# Substitutions in a nanobody against a Trichococcus DNA topoisomerase

Our target was a DNA topoisomerase from Trichococcus, possibly just one domain of it: MSDTFFQEKTREQVLEWLRVKYDKGFRYVVRDCVNDTWLVIYSMKPKRYMDDGCWGYRERDFDNIESMPAEIIRNSDMHEISWNNRSPTDLEKLLKIGVK

Our starting nanobody, numbered sequentially along the chain, was: QVQLVETGGGLVQAGGSLRLSCAASGNIFRIKVMGWFRQAPGKQRELVAAIYIGDPTEYADSVKGRFTISRDNTKGSVYLQMNSLKPEDTAVYYCAADKYARDLDDMDYWGRGTQVTVSS

Modelled complex:
């Protein structure tokens, strides 16, 4: 029961979840360097913190929680979403929103 | 660079309730998980409850149905509502936080702890 959150999600499960979250205002997905078995989503463009090995909102943006939600999902094998990407992955492009 | 301060511990009779609070300060915008751990004399420190960004939660089996973890999303504060307390819940309770959603045995940041004592 509580295990569902910690279970590895397939690519198809991740994409379905991302579509739901896009409708709720999320726009970016990333993978941290340290602990790369999770994806993290953000509603505004996160910064890559090289010293920490993780992405995050900028400190000045954190005080406005209504515009700064973040969530995670367990996935190890969508390698196109990678710490080595210098920019966070844009959900509109990943989900092909507005492209036919 | 994250500081965690626990409050709300104390002495309570069995069957009673306490609410623990953990105030986080510093560079908290990168925290992916926060939680409560406890350590009784002569025992290893153990997970009590954790809450992840997006609000999924995890509980030790011994506290399920009695304890509730919650978070103030705007402040990075975390709370533990402890109901139906038993003498076996007596321990020092620690707030902990981590920048990564991985094995909870290796949390980056720890508070000093707050004593909870449950008398018969």
């Amino acid at each position: 029961m509580s295990d569902t959150f910690f279970q590895e999600k397939t690519r198809e499960q991740v994409l379905e979840w991302l579509r739901v979250k896009y409708d709720k205002g999320f726009r970016y997905v990333v993978r941290d360097c340290v602990n790369d078995t999770w994806l993290v989503i953000y509603s505004m463009k996160p910064k890559r913190y090289m010293d920490d090995g993780c992405w995050g909102y900028r400190e000045r943006d954190f005080d406005n929680i209504e515009s700064m939600p973040a969530e995670i999902i367990r996935n190890s094998d969508m390698h196109e979403i990678s710490w080595n990407n210098r920019s966070p992955t844009d959900l509109e492009k990943l989900l092909k929103i507005g492209v036919k | 660079q994250v500081q965690l301060v626990e409050t709300g511990g104390g002495l309570v009779q069995a069957g009673g309730s306490l609410r623990l609070s953990c105030a986080a300060s510093g560079n908290i915008f990168r925290i992916k998980v926060m939680g409560w751990f406890r350590q009784a004399p002569g025992k290893q420190r153990e997970l009590v409850a954790a809450i992840y960004i997006g609000d999924p939660t995890e509980y030790a089996d011994s506290v399920k149905g009695r304890f509730t973890i919650s978070r103030d999303n705007t402040k990075g504060s975390v709370y533990l509502q402890m109901n139906s307390l038993k003498p076996e819940d007596t321990a020092v309770y620690y707030c902990a936080a981590d920048k990564y959603a991985r094995d909870l045995d290796d949390m980056d940041y720890w508070g000093r702890g707050t004593q909870v004592t449950v008398s018969s």

Every structure and every change in binding here was predicted by computer, and none was checked by experiment.

## I28D + Y52V

We began with I28D + Y52V, which underperformed the starting design in silico. In CDR1, the binder's Ile28 had rested against the target's Phe62, while in CDR2 its Tyr52 had met the target's Phe5, Phe6 and Ile72. The mutant could not be placed reliably. A charge at one oily patch and a smaller side chain at the other were both plausible liabilities, and the starting design remained the incumbent.

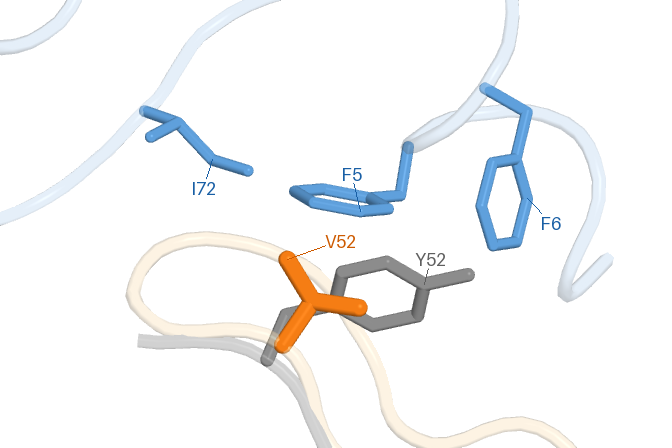
Y52V near the target's Phe5, Phe6 and Ile72, with the mutant laid onto the earlier pose, the old side chain gray, the new one orange and target residues blue. The close-ups each come from a single predicted structure, whose polar contacts are dashed; a bond that most other predictions lack is treated as absent in the text.

## R30W + K99H

With R30W + K99H, computed binding went down. The binder's Arg30 in CDR1 and Lys99 in CDR3 had each formed a salt bridge with the target's Asp52. Tryptophan is neutral and histidine mostly so, which may have left that acid poorly partnered, but the model offered no trustworthy pose to check. We kept the incumbent.

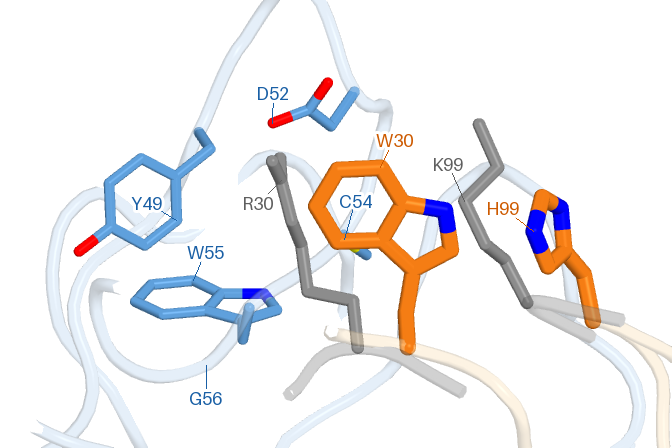
R30W + K99H beside the target's Tyr49, Asp52 and Cys54.

## F29Y + P56Y

Next came F29Y + P56Y, and it outperformed the incumbent in silico. The binder's Tyr29 kept the phenylalanine's contacts with the target's Tyr57, Glu59 and Phe62, and also reached Tyr49. In CDR2, Pro56 had touched only the target's Phe5, whereas Tyr56 lay against Asp3, Phe5 and Phe6 and hydrogen-bonded to Asp3. A ring with a polar tip seemed to suit both of these aromatic and acidic patches, though we could not divide the credit. Both tyrosines went forward.

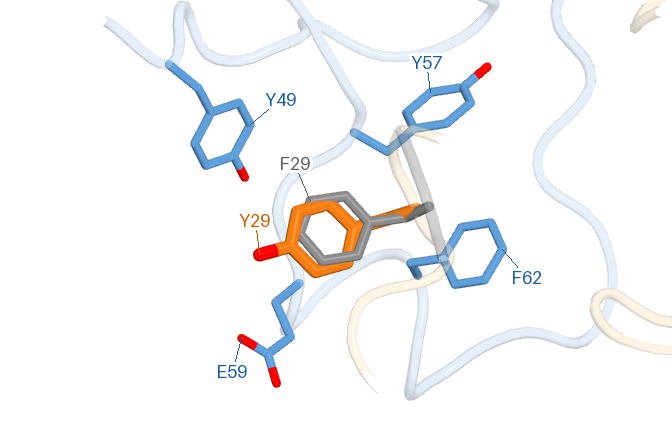
F29Y among the target's Tyr49, Tyr57, Glu59 and Phe62.

## Y56S + E58D + R102N

The combination Y56S + E58D + R102N was expected to hurt badly, and we set it aside. The binder's Glu58 had only grazed the target's Phe6, and its Arg102 had only brushed Val34 and Asn35. The binder's Tyr56 had been far more engaged, so losing its ring was the likeliest cause, although the mutant's position was too uncertain to tell.

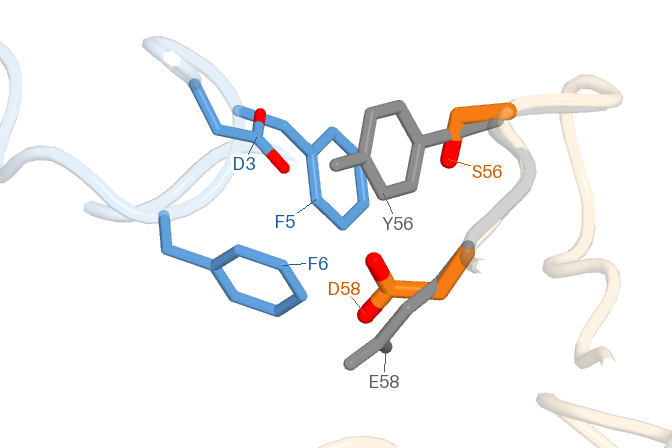
Y56S + E58D near the target's Asp3, Phe5 and Phe6, with the mutant laid onto the earlier pose.

## Y100R

Computed binding went up with Y100R alone. In CDR3, Tyr100 had contacted the target's Val34 and Cys54 and hydrogen-bonded to the backbone of Asp52. Arg100 lay along Val34 and Asn35 instead. Elsewhere, the binder's Lys32 lost a hydrogen bond to the target's Trp55 backbone, and its Lys99 eased away from Asp52. These contacts did not explain the gain; perhaps a positive charge suited the acidic neighborhood. This mutant became the incumbent.

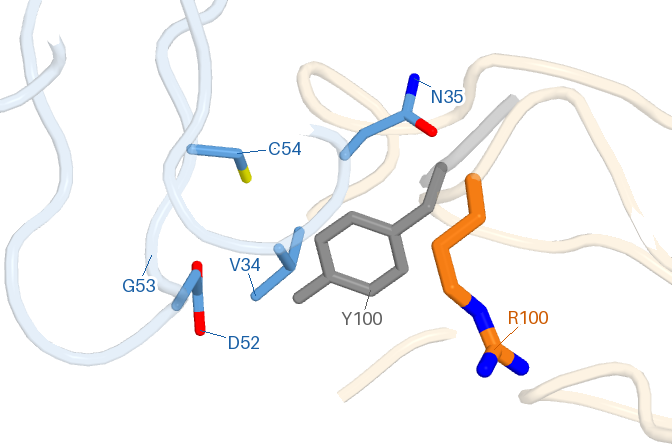
Y100R beside the target's Val34, Asn35, Asp52 and Cys54.

## Y56R + R100K

Y56R + R100K underperformed in silico. The binder's Arg56 made a salt bridge with the target's Asp3 and still touched Phe5, but it let go of Phe6. Lys100 stayed on the target's Val34 and made a backbone hydrogen bond to Asn35. The binder's Arg102 gained a salt bridge with the target's Asp36, while its Ala101 stopped leaning on Trp38. The new charge pairs apparently did not make up for the lost packing, so the incumbent stood.

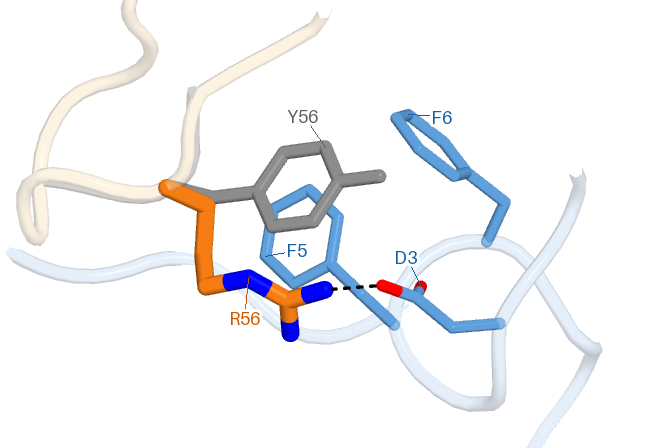
Y56R against the target's Asp3, Phe5 and Phe6.

## Y29A + K99Y

For Y29A + K99Y, computed binding dropped steeply. In the incumbent, the binder's Tyr29 had spanned the target's Tyr49, Gly56, Tyr57 and Phe62, and alanine reached only Phe62. The binder's Tyr99 settled against the target's Asp52, replacing a lysine whose contacts had been faint. The missing ring at 29 looked like the larger loss, though the missing charge at 99 could also have mattered. We kept neither substitution.

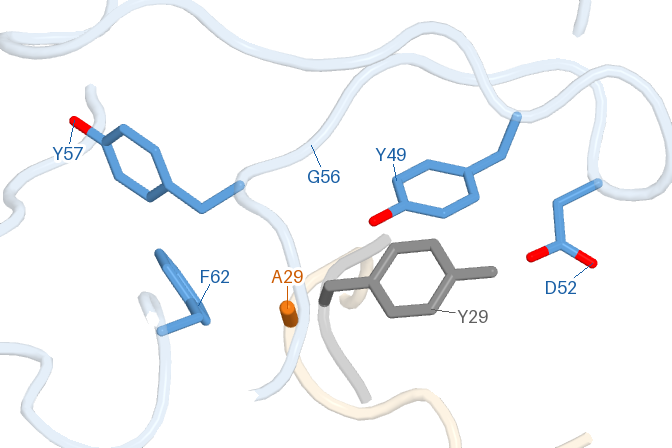
Y29A near the target's Tyr49, Gly56, Tyr57 and Phe62.

## Y52D

On its own, Y52D was expected to hurt severely. The binder's Tyr52 had nestled against the target's Phe5 and Phe6, and with aspartate there, no dependable pose emerged. A short, charged side chain is costly to bury against aromatic rings, which probably explained the result. Tyr52 stayed.

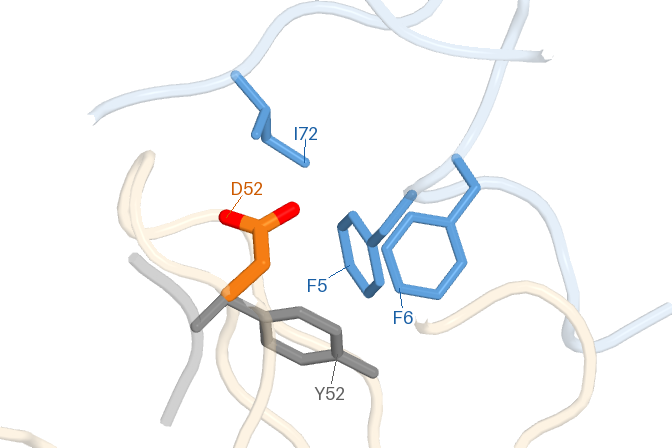
Y52D beside the target's Phe5, Phe6 and Ile72.

## Y29G + R30Y + I53R

Y29G + R30Y + I53R underperformed by a wide margin in silico. It removed the binder's ring at 29 and the salt bridge from its Arg30 to the target's Asp52. It also put a charge in CDR2 where Ile53 had lain along the target's Ala70, Glu71 and Ile72. Any of these could have been responsible, and the model could not settle on a placement. The incumbent held.

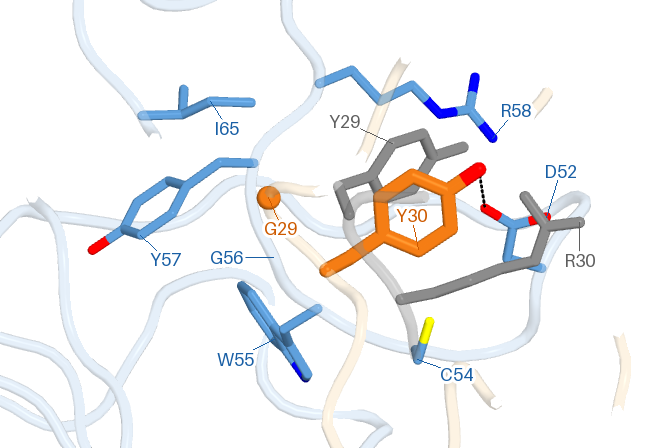
R30Y + Y29G near the target's Asp52, Cys54, Gly56 and Tyr57.

## R30M

The single substitution R30M was expected to help, and we carried it forward. The binder's Met30 gave up arginine's salt bridge with the target's Asp52, but kept touching Asp52 and Cys54 and added Tyr49. Its neighbors tightened too: Tyr29 gained a backbone-to-backbone hydrogen bond with the target's Tyr57, Lys32 regained its bond to the Trp55 backbone, and Lys99 closed on Asp52 again. So position 30 did not need a charge. A flexible, nonpolar chain seemed to fit well, perhaps because Lys99 was there to partner the acid.

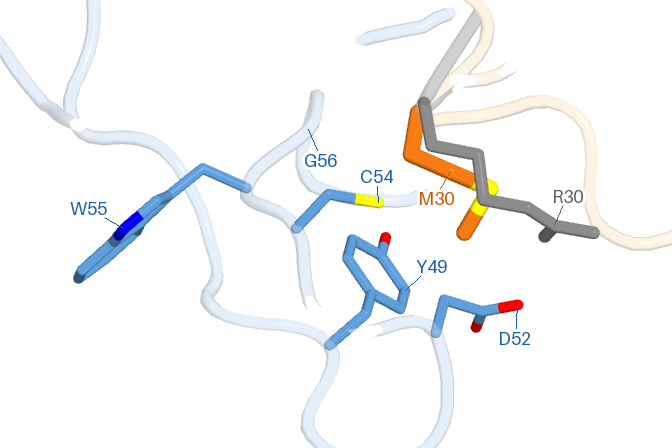
R30M beside the target's Tyr49, Asp52 and Cys54.

## I53L + D55G + E58T

Computed binding rose with I53L + D55G + E58T, all in CDR2. The binder's Leu53 kept the target's Ala70 but lost Ile72, Thr58 gave up the glutamate's contact with Phe6, and position 55 had no lasting contact before or after. The contacts therefore gave no explanation. Shedding negative charge near an acidic surface may have helped, as may glycine's freedom in the loop. All of them entered the new incumbent.

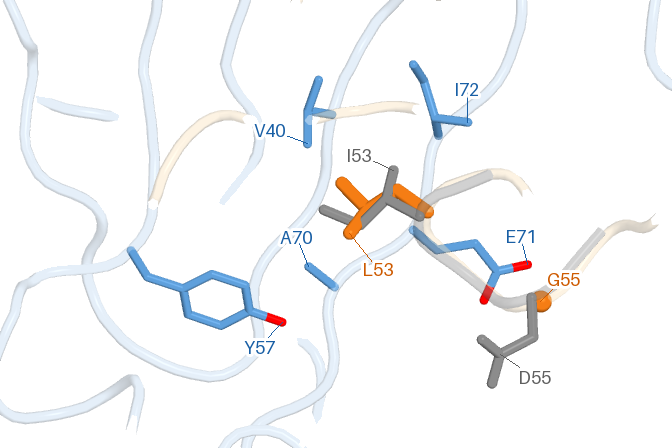
I53L + D55G near the target's Ala70, Glu71 and Ile72.

## A101L

A101L left computed binding essentially unchanged. In CDR3, Ala101 had touched the target's Trp38 and made backbone hydrogen bonds to Asn35 and Trp38. Leucine added a contact with the target's Ile72 but lost the bond to Trp38, and the binder's Arg100 slipped off Asn35. The gains and losses seemed to cancel, and we stayed with alanine.

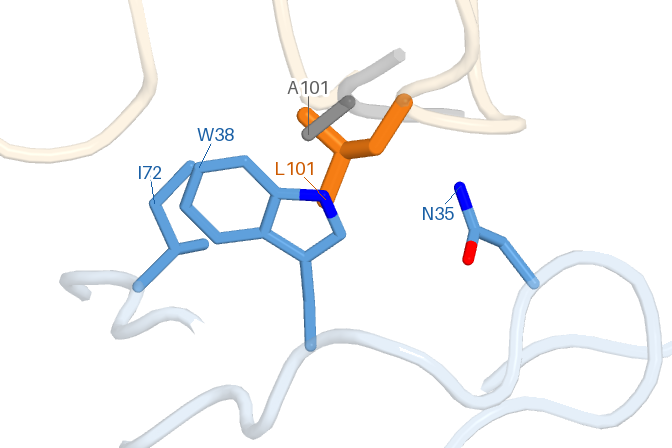
A101L among the target's Asn35, Trp38 and Ile72.

## Y29F + K32Y + Y56H

In silico, Y29F + K32Y + Y56H greatly underperformed the incumbent. The binder's Phe29 shifted toward the target's Asp52 and Cys54, leaving Tyr57, Glu59 and Phe62. Its Tyr32 swapped lysine's salt bridge with the target's Asp32 for a hydrogen bond and lost the link to Trp55. His56 kept most of the tyrosine's contacts, while the binder's Ile28, Asn73 and Arg100 each lost a partner. Phenylalanine had sat in the usual site in the starting design, so the shift may have owed something to the accompanying substitutions. We dropped the whole set.

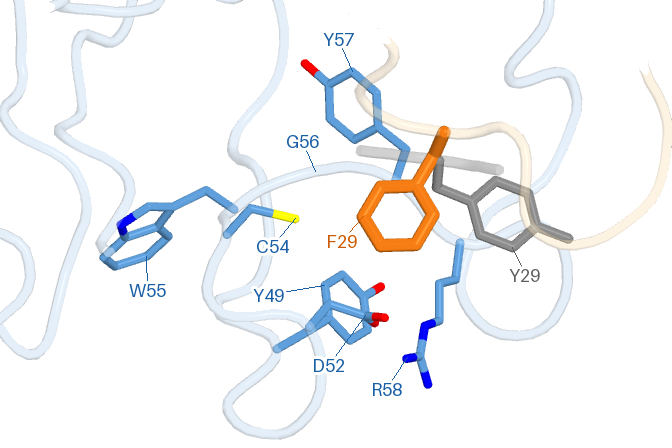
Y29F near the target's Tyr49, Asp52, Cys54 and Tyr57.

## Y29E + Y56A

We saw computed binding fall sharply with Y29E + Y56A. The binder's Glu29 touched the target's Tyr57 and Arg58 but sat close to the like charge of Asp52. Ala56 kept only the target's Phe5. The binder's Lys32 also lost the target's Val40 and Trp55, and its Gly54 lost a backbone hydrogen bond with Ala70. Removing both rings and adding repulsion appeared to loosen both loops, and the incumbent remained.

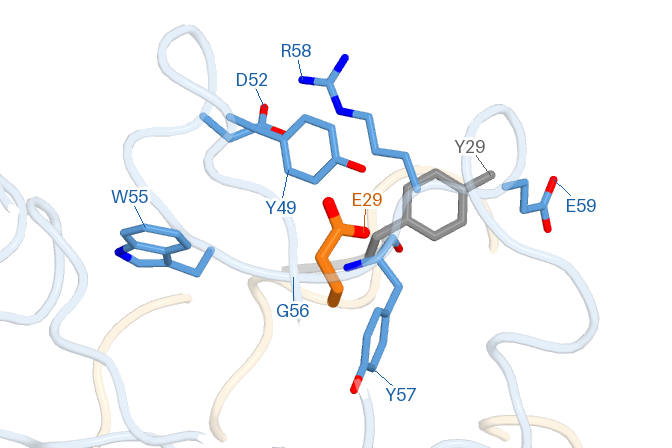
Y29E near the target's Tyr49, Asp52, Tyr57 and Arg58.

## N27R + L53M + G54W

N27R + L53M + G54W was expected to hurt a great deal. The binder's Arg27 turned asparagine's hydrogen bond with the target's Asp52 into a salt bridge, Met53 added Tyr57, and Trp54 spread over Phe5, Ala70, Glu71 and Ile72. But the backbone bond between the binder's position 54 and the target's Ala70 disappeared. The binder's Tyr29 came off Tyr57, its Tyr52 came off Phe6, and its framework Asp72 approached the target's like-charged Glu66. The added bulk may have pushed the binder out of position, and we did not keep it.

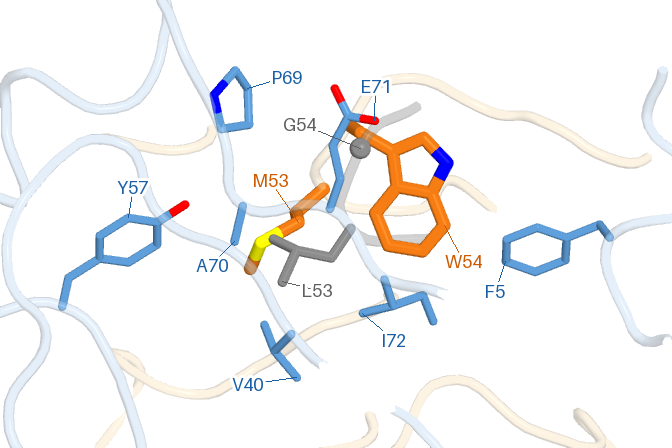
G54W + L53M near the target's Phe5, Tyr57, Ala70 and Ile72.

## Y29V + L53F

With Y29V + L53F, computed binding went far down. The binder's Val29 touched the target's Tyr42 and Tyr57 but lost Tyr49, Glu59 and Phe62. Phe53, despite its size, only skimmed the target's Ala70, Glu71 and Ile72. The binder's Asn27, Gly54 and Asn73 lost their partners as well. Valine was probably too short to replace the ring, though Phe53 may have shared the blame. The incumbent stayed.

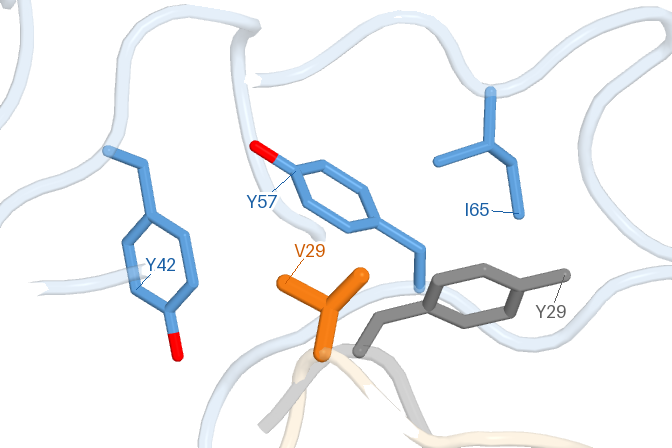
Y29V near the target's Tyr42, Tyr57 and Ile65, with the old binder laid onto the new pose.

## What the predictions favored

The best design carried F29Y + R30M + I53L + D55G + P56Y + E58T + Y100R. It far outperformed the start in silico, and its interface was modelled with confidence.

Its sequence was: QVQLVETGGGLVQAGGSLRLSCAASGNIYMIKVMGWFRQAPGKQRELVAAIYLGGYTTYADSVKGRFTISRDNTKGSVYLQMNSLKPEDTAVYYCAADKRARDLDDMDYWGRGTQVTVSS

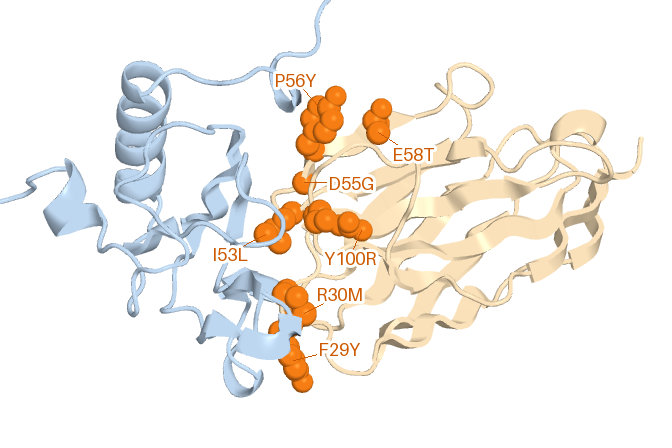
The whole final complex, with the target pale blue, the binder pale orange and side chains that differ from the start as orange spheres.

So what did this target want? The predictions favored aromatic rings on its aromatic patches: the binder's Tyr29 among Tyr49, Tyr57 and Phe62, and its Tyr52 and Tyr56 against Phe5 and Phe6. They favored flexible, nonpolar methionine at binder position 30 and arginine over tyrosine at 100. The binder's Lys32 and Lys99 paired with the target's Asp32 and Asp52, though neither was tested alone. An aliphatic residue at binder position 53 and small ones at 54 and 101 went with intact backbone hydrogen bonds, and leucine at 101 offered no predicted gain.

The predictions argued against aspartate at binder position 52. Less directly, because those substitutions came in groups, they disfavored small or acidic residues at 29, small ones at 56, bulky rings at 30, 53 and 54, and salt bridges gained at the expense of aromatic packing.